Fitting an antibody to an OmpA-like domain

How do you bind a surface that is already comfortable in water? Our site, on an OmpA-like domain-containing protein from Mycobacterium heckeshornense, is mostly helix, with a short strand alongside. Serines, asparagines and aspartates sit among its hydrophobic side chains, and a binder must repay the polar groups it buries for the water they lose.

Here is the target: MPLPTTHVFHHPFQPHPRGHRTLKQGGLIHREHPTHITVNGYSDNTGDDAVNVSLSDNRANSVADFLIAKGVTGDRITAKGMGAANPVAGNDTPEGRARNRRVEIVVS

And here is our starting antibody Fv: VH: DVQLQESGPGLVKPSQSLSLTCSVTGYSITSWGRYNWIRQFPGNKLEWMGYINYEGNILYNPSLKNRVSITRDTSKNQFFLKLNSVTAEDTARYYCTRTRAAEHYWGQGTLVTVSA VL: DIVMTQSQKFMSTSVGDRVSITCKASQNVDNYLAWYQQKPGQSPKLLIYSVSLRYTGVPDRFTGSGSGTDFTLTINNMKSEDLADYFCQQNSNGLVTFGAGTKLELK

Predicted structure:
């Protein structure tokens, strides 16, 4: 099995030339490869857990919307709201919380 | 093709519970997506009531003050709304919807009148 | 709680006109803003998502713009089939709220 490839986008994901180029350069928009794309959204640790799952799911779906608009078939995508799971930085500073508010794209 | 259809009583008495079923065809409710209840009042205002997603995670509109319950039966490919302690102000057209990223599917809606 | 305000409940217009419908959020919603169209007797239909992206099948005369708290749906070259109610909707905070709607009518 090939190793999963992960791409990280920080909130808010913006559909502008830089974001589009990153996804296209990573091959995620390329339609000739029958790969599965998992889009994991994350929040910081502030707020209610159920709201954070919904919020992070919205972030994941925003990236999924971009992929679908660029030709990725929706049945290749699964979006998940992970809430405050798997922090990449400390939640005790604004800078750390901003880094945790992110989307990870895993290609397998 | 994906279709959603609401069913349930069209008339409910005050203080009782409103119960609706959404039957989904053409797509499994365990596949990626959110399965929502949205109502539209006389005068056309829309209110999102909550969802159950493909993994079974639930979120409710806090304005409904815990009167709302959303559940599902994956073996029947159905999801459900229960709204407790209804009043005339709950009279609305109730829609079930499926959303997956930008893809949006809406049922036809069913009118529920709350009247003595 | 995020309130979405559509200050015009009704707008009178003519076929061929350029029409702009506004929506203001009570706080920053980033780009988590959508527009829905509802014709009489029908369910709402998604027109625009992420502020400016047209949903599949939506004609290019519909454009969305704005950022943060102030958003606009513009219909260029208004057609009779565009007479409908239009709702903005946000989902930036994990919850979903709609504007009260703007109804387009013929002059």
């Amino acid at each position: 099995m090939p190793l999963p490839t992960t791409h990280v986008f920080h909130h808010p994901f913006q559909p502008h030339p830089r974001g589009h180029r990153t996804l296209k350069q990573g091959g995620l928009i390329h339609r000739e490869h029958p790969t599965h794309i998992t889009v994991n959204g994350y929040s910081d640790n502030t707020g209610d857990d159920a709201v954070n799952v919904s919020l992070s799911d919205n972030r994941a779906n925003s990236v999924a919307d971009f992929l679908i608009a660029k030709g990725v078939t929706g049945d290749r995508i699964t979006a998940k709201g992970m809430g405050a799971a798997n922090p990449v930085a400390g939640n005790d500073t604004p800078e750390g919380r901003a880094r945790n508010r992110r989307v990870e794209i895993v290609v397998s | 093709d994906v279709q959603l259809q609401e069913s349930g009583p069209g008339l409910v008495k005050p203080s009782q519970s409103l119960s609706l079923t959404c039957s989904v065809t053409g797509y499994s409710i365990t596949s990626w997506g959110r399965y929502n209840w949205i109502r539209q009042f006389p005068g056309n205002k829309l209110e999102w009531m909550g969802y159950i997603n493909y993994e079974g995670n639930i979120l409710y509109n806090p304005s409904l003050k815990n009167r709302v319950s959303i559940t599902r039966d994956t073996s029947k490919n159905q999801f459900f709304l229960k709204l407790n302690s209804v009043t005339a102000e709950d009279t609305a057209r109730y829609y079930c919807t499926r959303t997956r990223a930008a893809e949006h599917y809406w049922g036809q809606g069913t009118l529920v009148t709350v009247s003595a | 709680d995020i309130v979405m305000t559509q200050s015009q409940k009704f707008m009178s217009t003519s076929v061929g006109d350029r029409v702009s419908i506004t929506c203001k959020a009570s706080q920053n919603v980033d780009n988590y803003l959508a527009w829905y169209q509802q014709k009489p007797g029908q369910s709402p239909k998604l027109l625009i998502y992420s502020v400016s992206l047209r949903y599949t099948g939506v004609p290019d005369r519909f454009t969305g713009s704005g950022s943060g708290t102030d958003f606009t749906l513009t219909i260029n070259n208004m057609k009779s089939e565009d007479l409908a109610d239009y709702f903005c909707q946000q989902n930036s905070n994990g919850l979903v709220t709609f504007g009260a709607g703007t109804k387009l009518e013929l002059k």

Numbering runs sequentially along each chain, and binder residues are labelled heavy or light. Every structure, and every verdict on whether a change strengthens, weakens or preserves binding, is computed rather than measured.

At the outset, heavy W32 and Y54 lie against the target's strand, and heavy R34 forms a salt bridge with target D57. The heavy CDR3 loop meets target N61 and D65, while the light CDR3 backbone hydrogen-bonds to target S54 and N58.

We begin with heavy R100K and light G94N. For binding to the target, the pair is predicted to be very harmful. Beforehand, the arginine rests on target G74 and the glycine backbone bonds to target S54. Afterward, the binder cannot be placed reliably, so we have no new contacts to interpret.

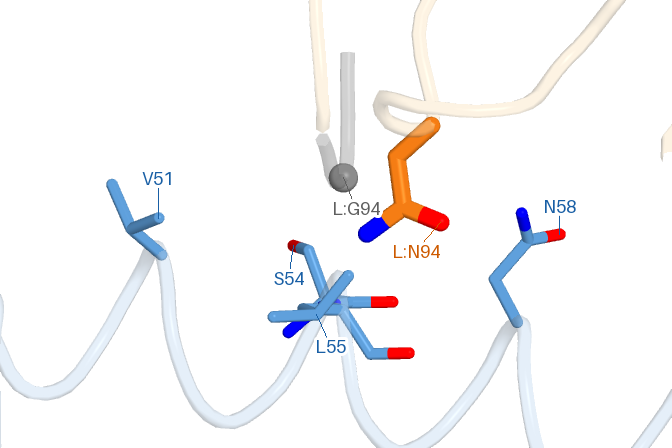
Light G94N is shown near target S54 and N58, with the old side chain gray, the new one orange and target residues blue. These views use one predicted model apiece and draw its polar contacts as dashes; some don't hold up in repeat predictions, and the text doesn't count them.

Applied to the starting design, heavy R100V with light N91D strongly disfavors predicted binding. The original residues touch target G74 and N58 respectively, but the new pose is too uncertain to tell us what their replacements do.

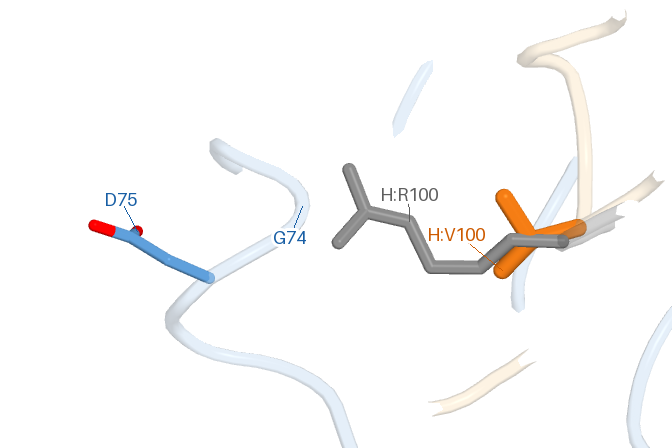
Heavy R100V is shown with target G74 and D75.

The sequence containing light G94D alone is expected to bind about as tightly as the start. The backbone bond to target S54 gives way to a carboxylate near the like-charged target D57. Gains elsewhere, including a salt bridge from heavy R100 to target D75, may offset that repulsion. The glycine stays.

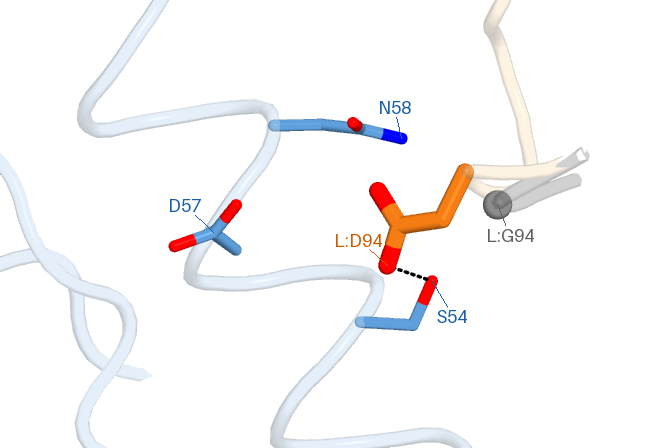
Light G94D is shown with target S54, D57 and N58, the old binder laid onto the new pose.

Introduce heavy A102S and what you get is an improvement in predicted binding. The alanine bonds to target D65 through its backbone. Serine keeps that bond and adds one through its hydroxyl, a good donor for a carboxylate, which probably explains the gain. We carry it forward.

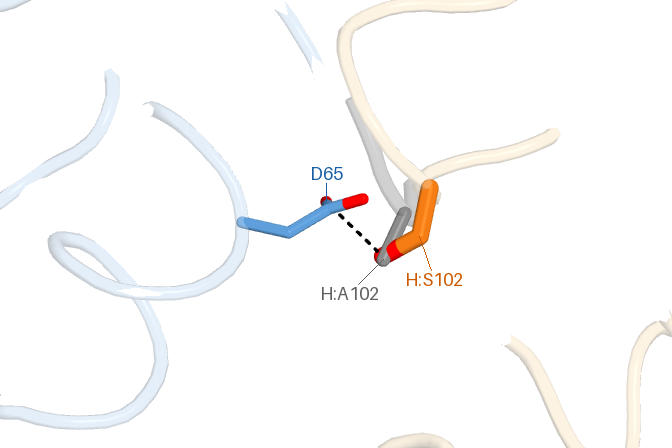
Heavy A102S is shown with target D65.

With heavy W32S and E55Q introduced, computed affinity falls below that of the best design so far. The tryptophan spreads across target A64, I77, T78 and A79, whereas serine finds no lasting contact. Heavy position 55 only grazes the target before and after, so the lost ring is the likelier cause.

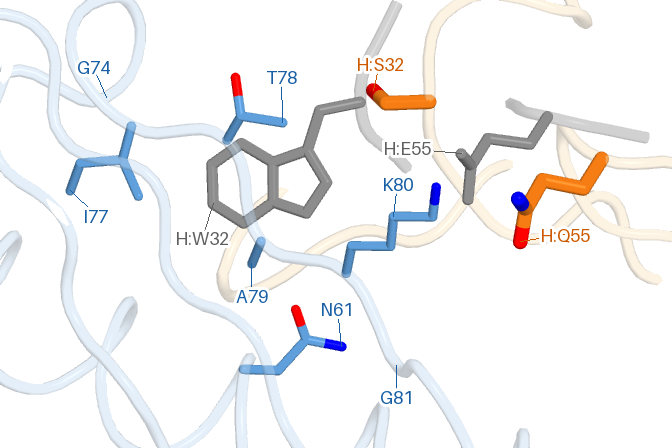
Heavy W32S and E55Q are shown with target I77 through G81.

For binding to the target, heavy A101P with light Y55H is predicted to be harmful. Proline lies against target N61 and D65 but, having no amide hydrogen, gives up the alanine's backbone bond to N61. Light position 55 makes no stable contact either way, and light Y49 slips off target D65. We cannot apportion the blame, and neither change is kept.

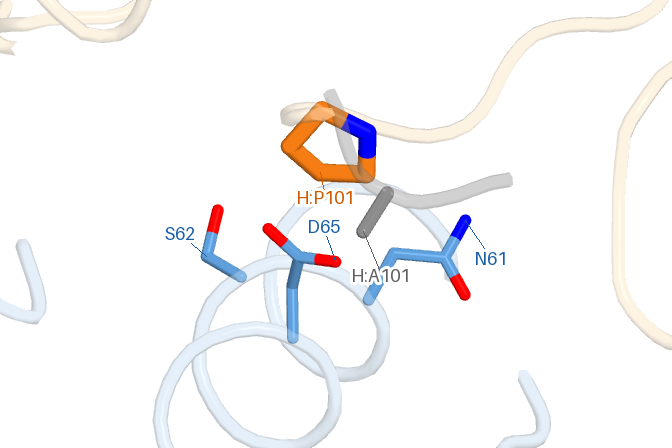
Heavy A101P is shown with target N61, S62 and D65, the old binder overlaid on the new pose.

Applied to the best design so far, light D30G with light Y49R favors binding in the model. The aspartate only brushes target H11, so glycine has little contact to lose. The framework tyrosine leans on target D65, and arginine preserves that packing while adding a salt bridge. This charge pairing plausibly drives the gain, though it is not tested alone. Both changes go forward.

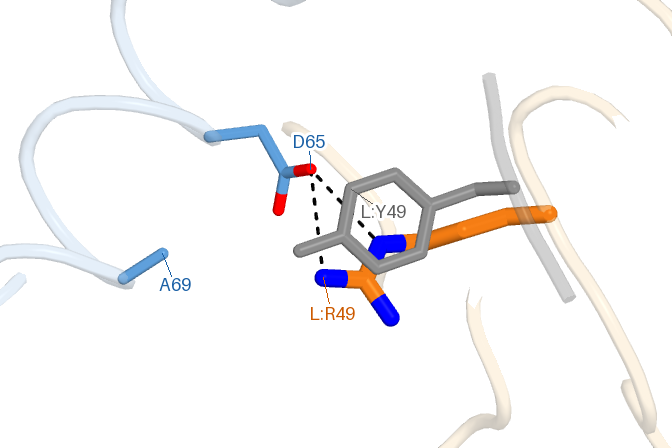
Light Y49R is shown with target D65 and A69.

The sequence containing heavy I58W and light G94H is expected to bind more loosely. The isoleucine skims target A50, and the larger tryptophan finds no steady partner. Histidine trades the glycine's backbone bond to target S54 for packing on target V51, while heavy Y54 loses its hold on target T78 and A79. Those losses may outweigh the new contacts.

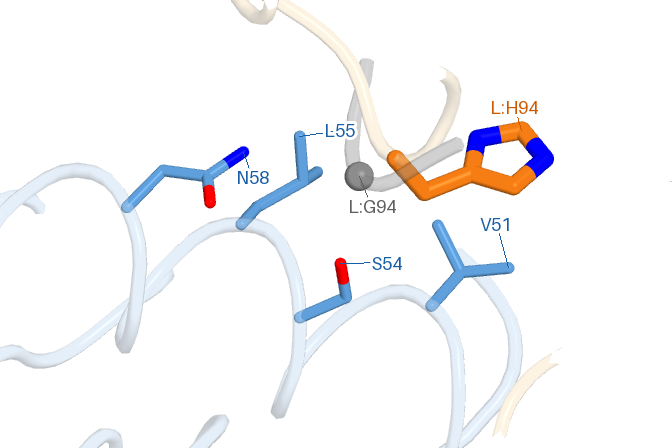
Light G94H is shown with target V51, S54, L55 and N58.

Introduce heavy L59Y and R100N and you get a steep decline in predicted binding. The leucine sits on target A50 and V51, while the arginine by now makes only glancing contacts. No trustworthy pose emerges for the variant, so the cause remains open.

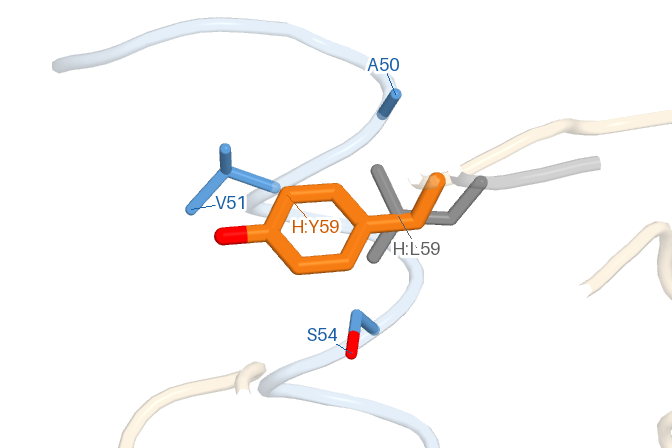
Heavy L59Y is shown with target A50, V51 and S54.

With light R49D and G94S introduced, modelled affinity falls sharply. Serine extends the glycine's hydrogen bonding from target S54 to L55 and N58. But aspartate replaces the salt bridge to target D65 with one negative charge facing another, and that repulsion probably dominates.

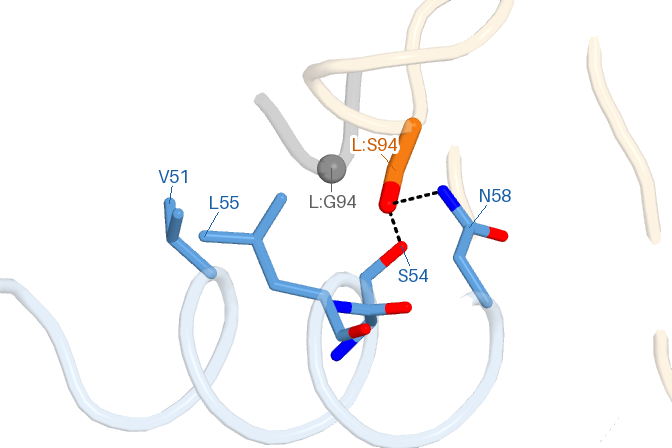
Light G94S is shown with target S54, L55 and N58.

For binding to the target, light R49H with light G94S is computed to be inconsequential. Histidine still touches target D65, without the salt bridge, and serine adds a side-chain bond to target S54. The pose shifts, and heavy R34 loses its bonds to that same residue. Gains and losses seem to cancel, so neither change is kept. Since this round shares its serine with the previous one, it points to the aspartate as the earlier problem.

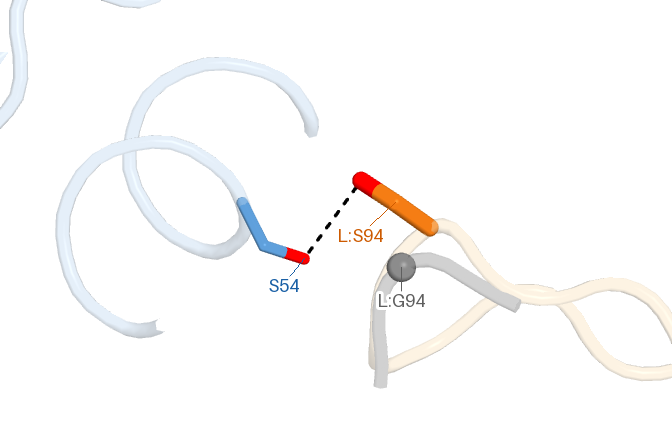
Light G94S is shown with target S54, the old binder superimposed on the new pose.

Applied to the best design so far, heavy R34F with light R49Y strongly disfavors predicted binding. The rings pack against target D57 and D65 respectively, but both salt bridges vanish, along with the hydrogen bonds from heavy R34 to target S54 and N58. Covering these carboxylates appears to be a poor substitute for pairing with them.

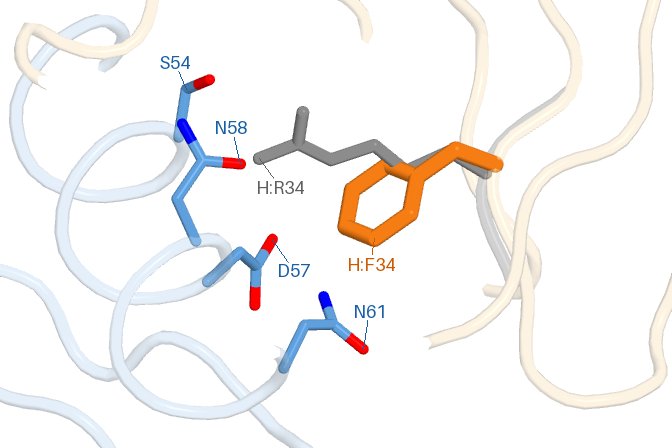
Heavy R34F is shown with target S54, D57, N58 and N61.

The sequence containing heavy L59F and light S92T is predicted to bind less tightly. Threonine gains a backbone bond to target N58, where serine only grazes target L55. Phenylalanine, however, leaves the leucine's patch on target A50 and V51, and heavy R34 loses its bonds to target S54. Perhaps the rigid ring fits that small patch poorly.

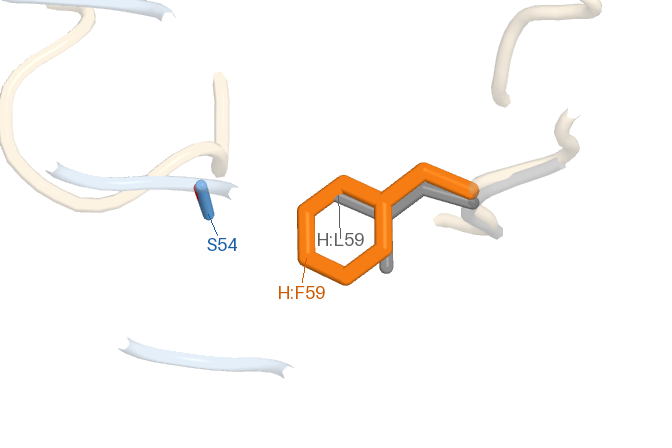
Heavy L59F is shown with target S54, the old binder laid onto the new pose.

Introduce heavy Y27N and you get no real shift in computed binding. The tyrosine hydrogen-bonds to target D75 and the shorter asparagine has no regular partner, which suggests that this bond is worth little. The change is not kept.

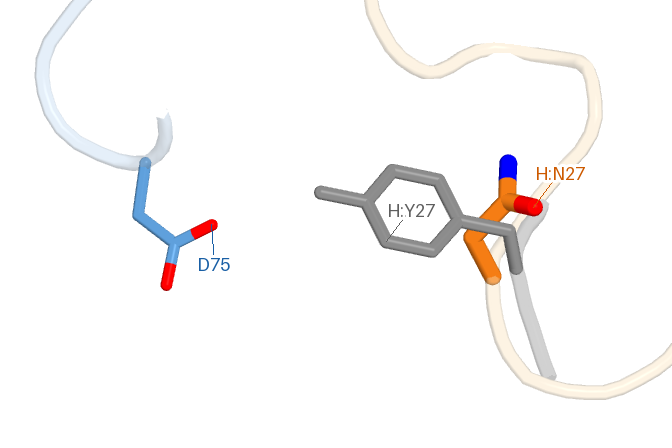
Heavy Y27N is shown with target D75.

With light N31L and Y32V introduced, predicted affinity drops a long way. Leucine packs against target Q14, which the asparagine hardly reaches, but valine loses the tyrosine's contact with target N58. The short side chain may be unable to span the gap, although the pairing leaves that unproven.

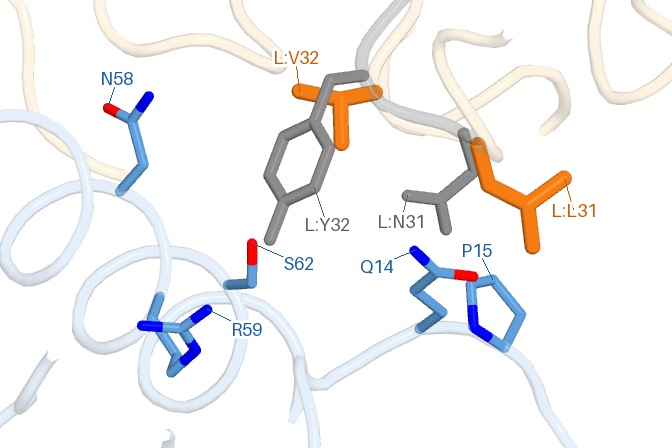
Light N31L and Y32V are shown with target Q14, P15, N58 and R59.

For binding to the target, heavy A101P with heavy H104Y is predicted to be beneficial. Proline again gives up the backbone bond to target N61, but now packs on target A64 as well as N61 and D65. Heavy S102 exchanges its bond to target D65 for contact with target I68. Heavy position 104 has no steady contact before or after. Both the partner change and the background differ from the earlier proline round, so the contacts cannot settle why the outcome reverses. We keep both changes.

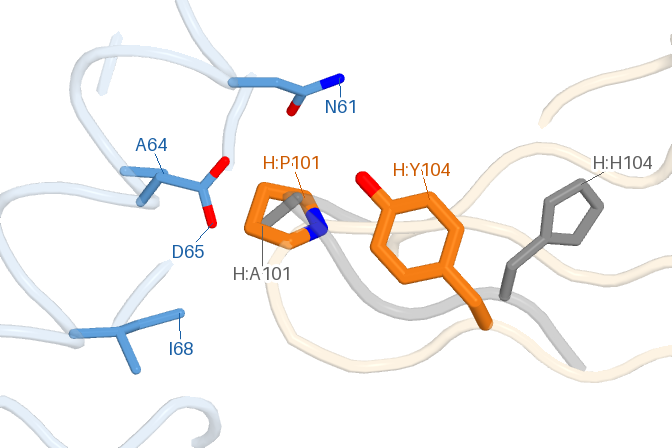
Heavy A101P and H104Y are shown with target N61, A64, D65 and I68.

Applied to the best design so far, heavy W32M with heavy Y51K disfavors modelled binding. Of the tryptophan's broad footprint, methionine retains only target T78. Lysine keeps the tyrosine's packing on target S54 and adds a hydrogen bond, but heavy R34 loses its own bonds there. Either the thinner packing or competition for that serine could be responsible.

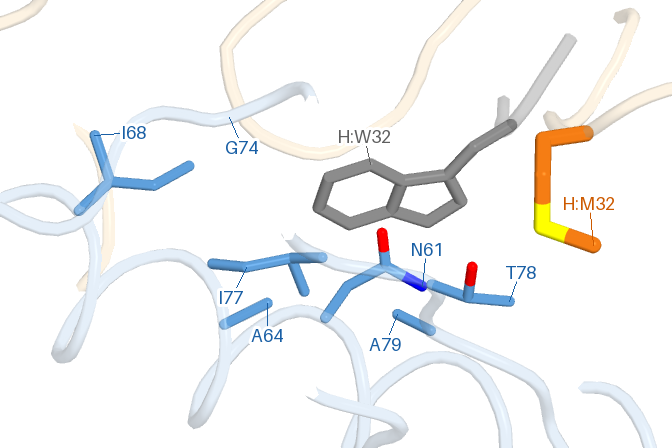
Heavy W32M is shown with target A64, I77, T78 and A79.

The best design overall therefore carries heavy A101P, A102S and H104Y with light D30G and Y49R. It is predicted to bind far better than the start, and its interface is modelled with confidence.

Here is its sequence: VH: DVQLQESGPGLVKPSQSLSLTCSVTGYSITSWGRYNWIRQFPGNKLEWMGYINYEGNILYNPSLKNRVSITRDTSKNQFFLKLNSVTAEDTARYYCTRTRPSEYYWGQGTLVTVSA VL: DIVMTQSQKFMSTSVGDRVSITCKASQNVGNYLAWYQQKPGQSPKLLIRSVSLRYTGVPDRFTGSGSGTDFTLTINNMKSEDLADYFCQQNSNGLVTFGAGTKLELK

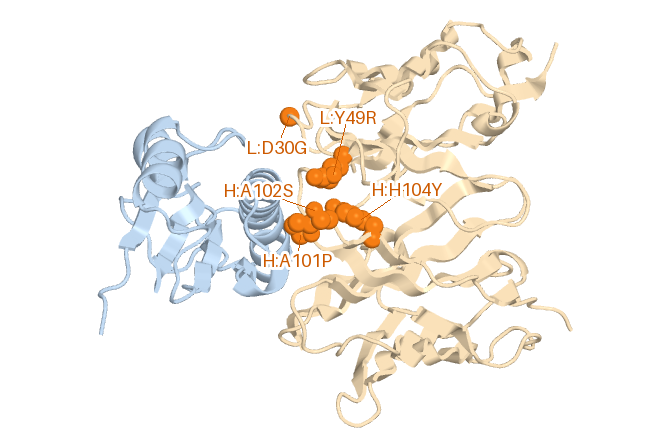
The whole complex is shown with the target pale blue, the binder pale orange and the side chains that differ from the start as orange spheres.

So what does this target want? The predictions favor a positive partner for each of the helix's aspartates, with heavy R34 at target D57 and light R49 at target D65. They favor broad aromatic side chains at heavy W32 and Y54 along the strand and at light Y32 against target N58, and a leucine at heavy position 59 over target A50 and V51. Compact residues at heavy positions 101 and 102 suit the helix between target N61 and I68, with the proline favored only in the company of heavy Y104 and the earlier gains. Light N91 and G94 supply backbone hydrogen bonds, and no variant replacing that glycine comes out ahead.

The predictions argue against facing target D65 with an acid, exchanging the salt bridges for rings, or shrinking heavy W32 or light Y32. They also counsel caution at heavy R100, since every round replacing it fares far worse, although its modest contacts do not explain why. All of these warnings come from paired changes, so they mark likely causes rather than isolated ones.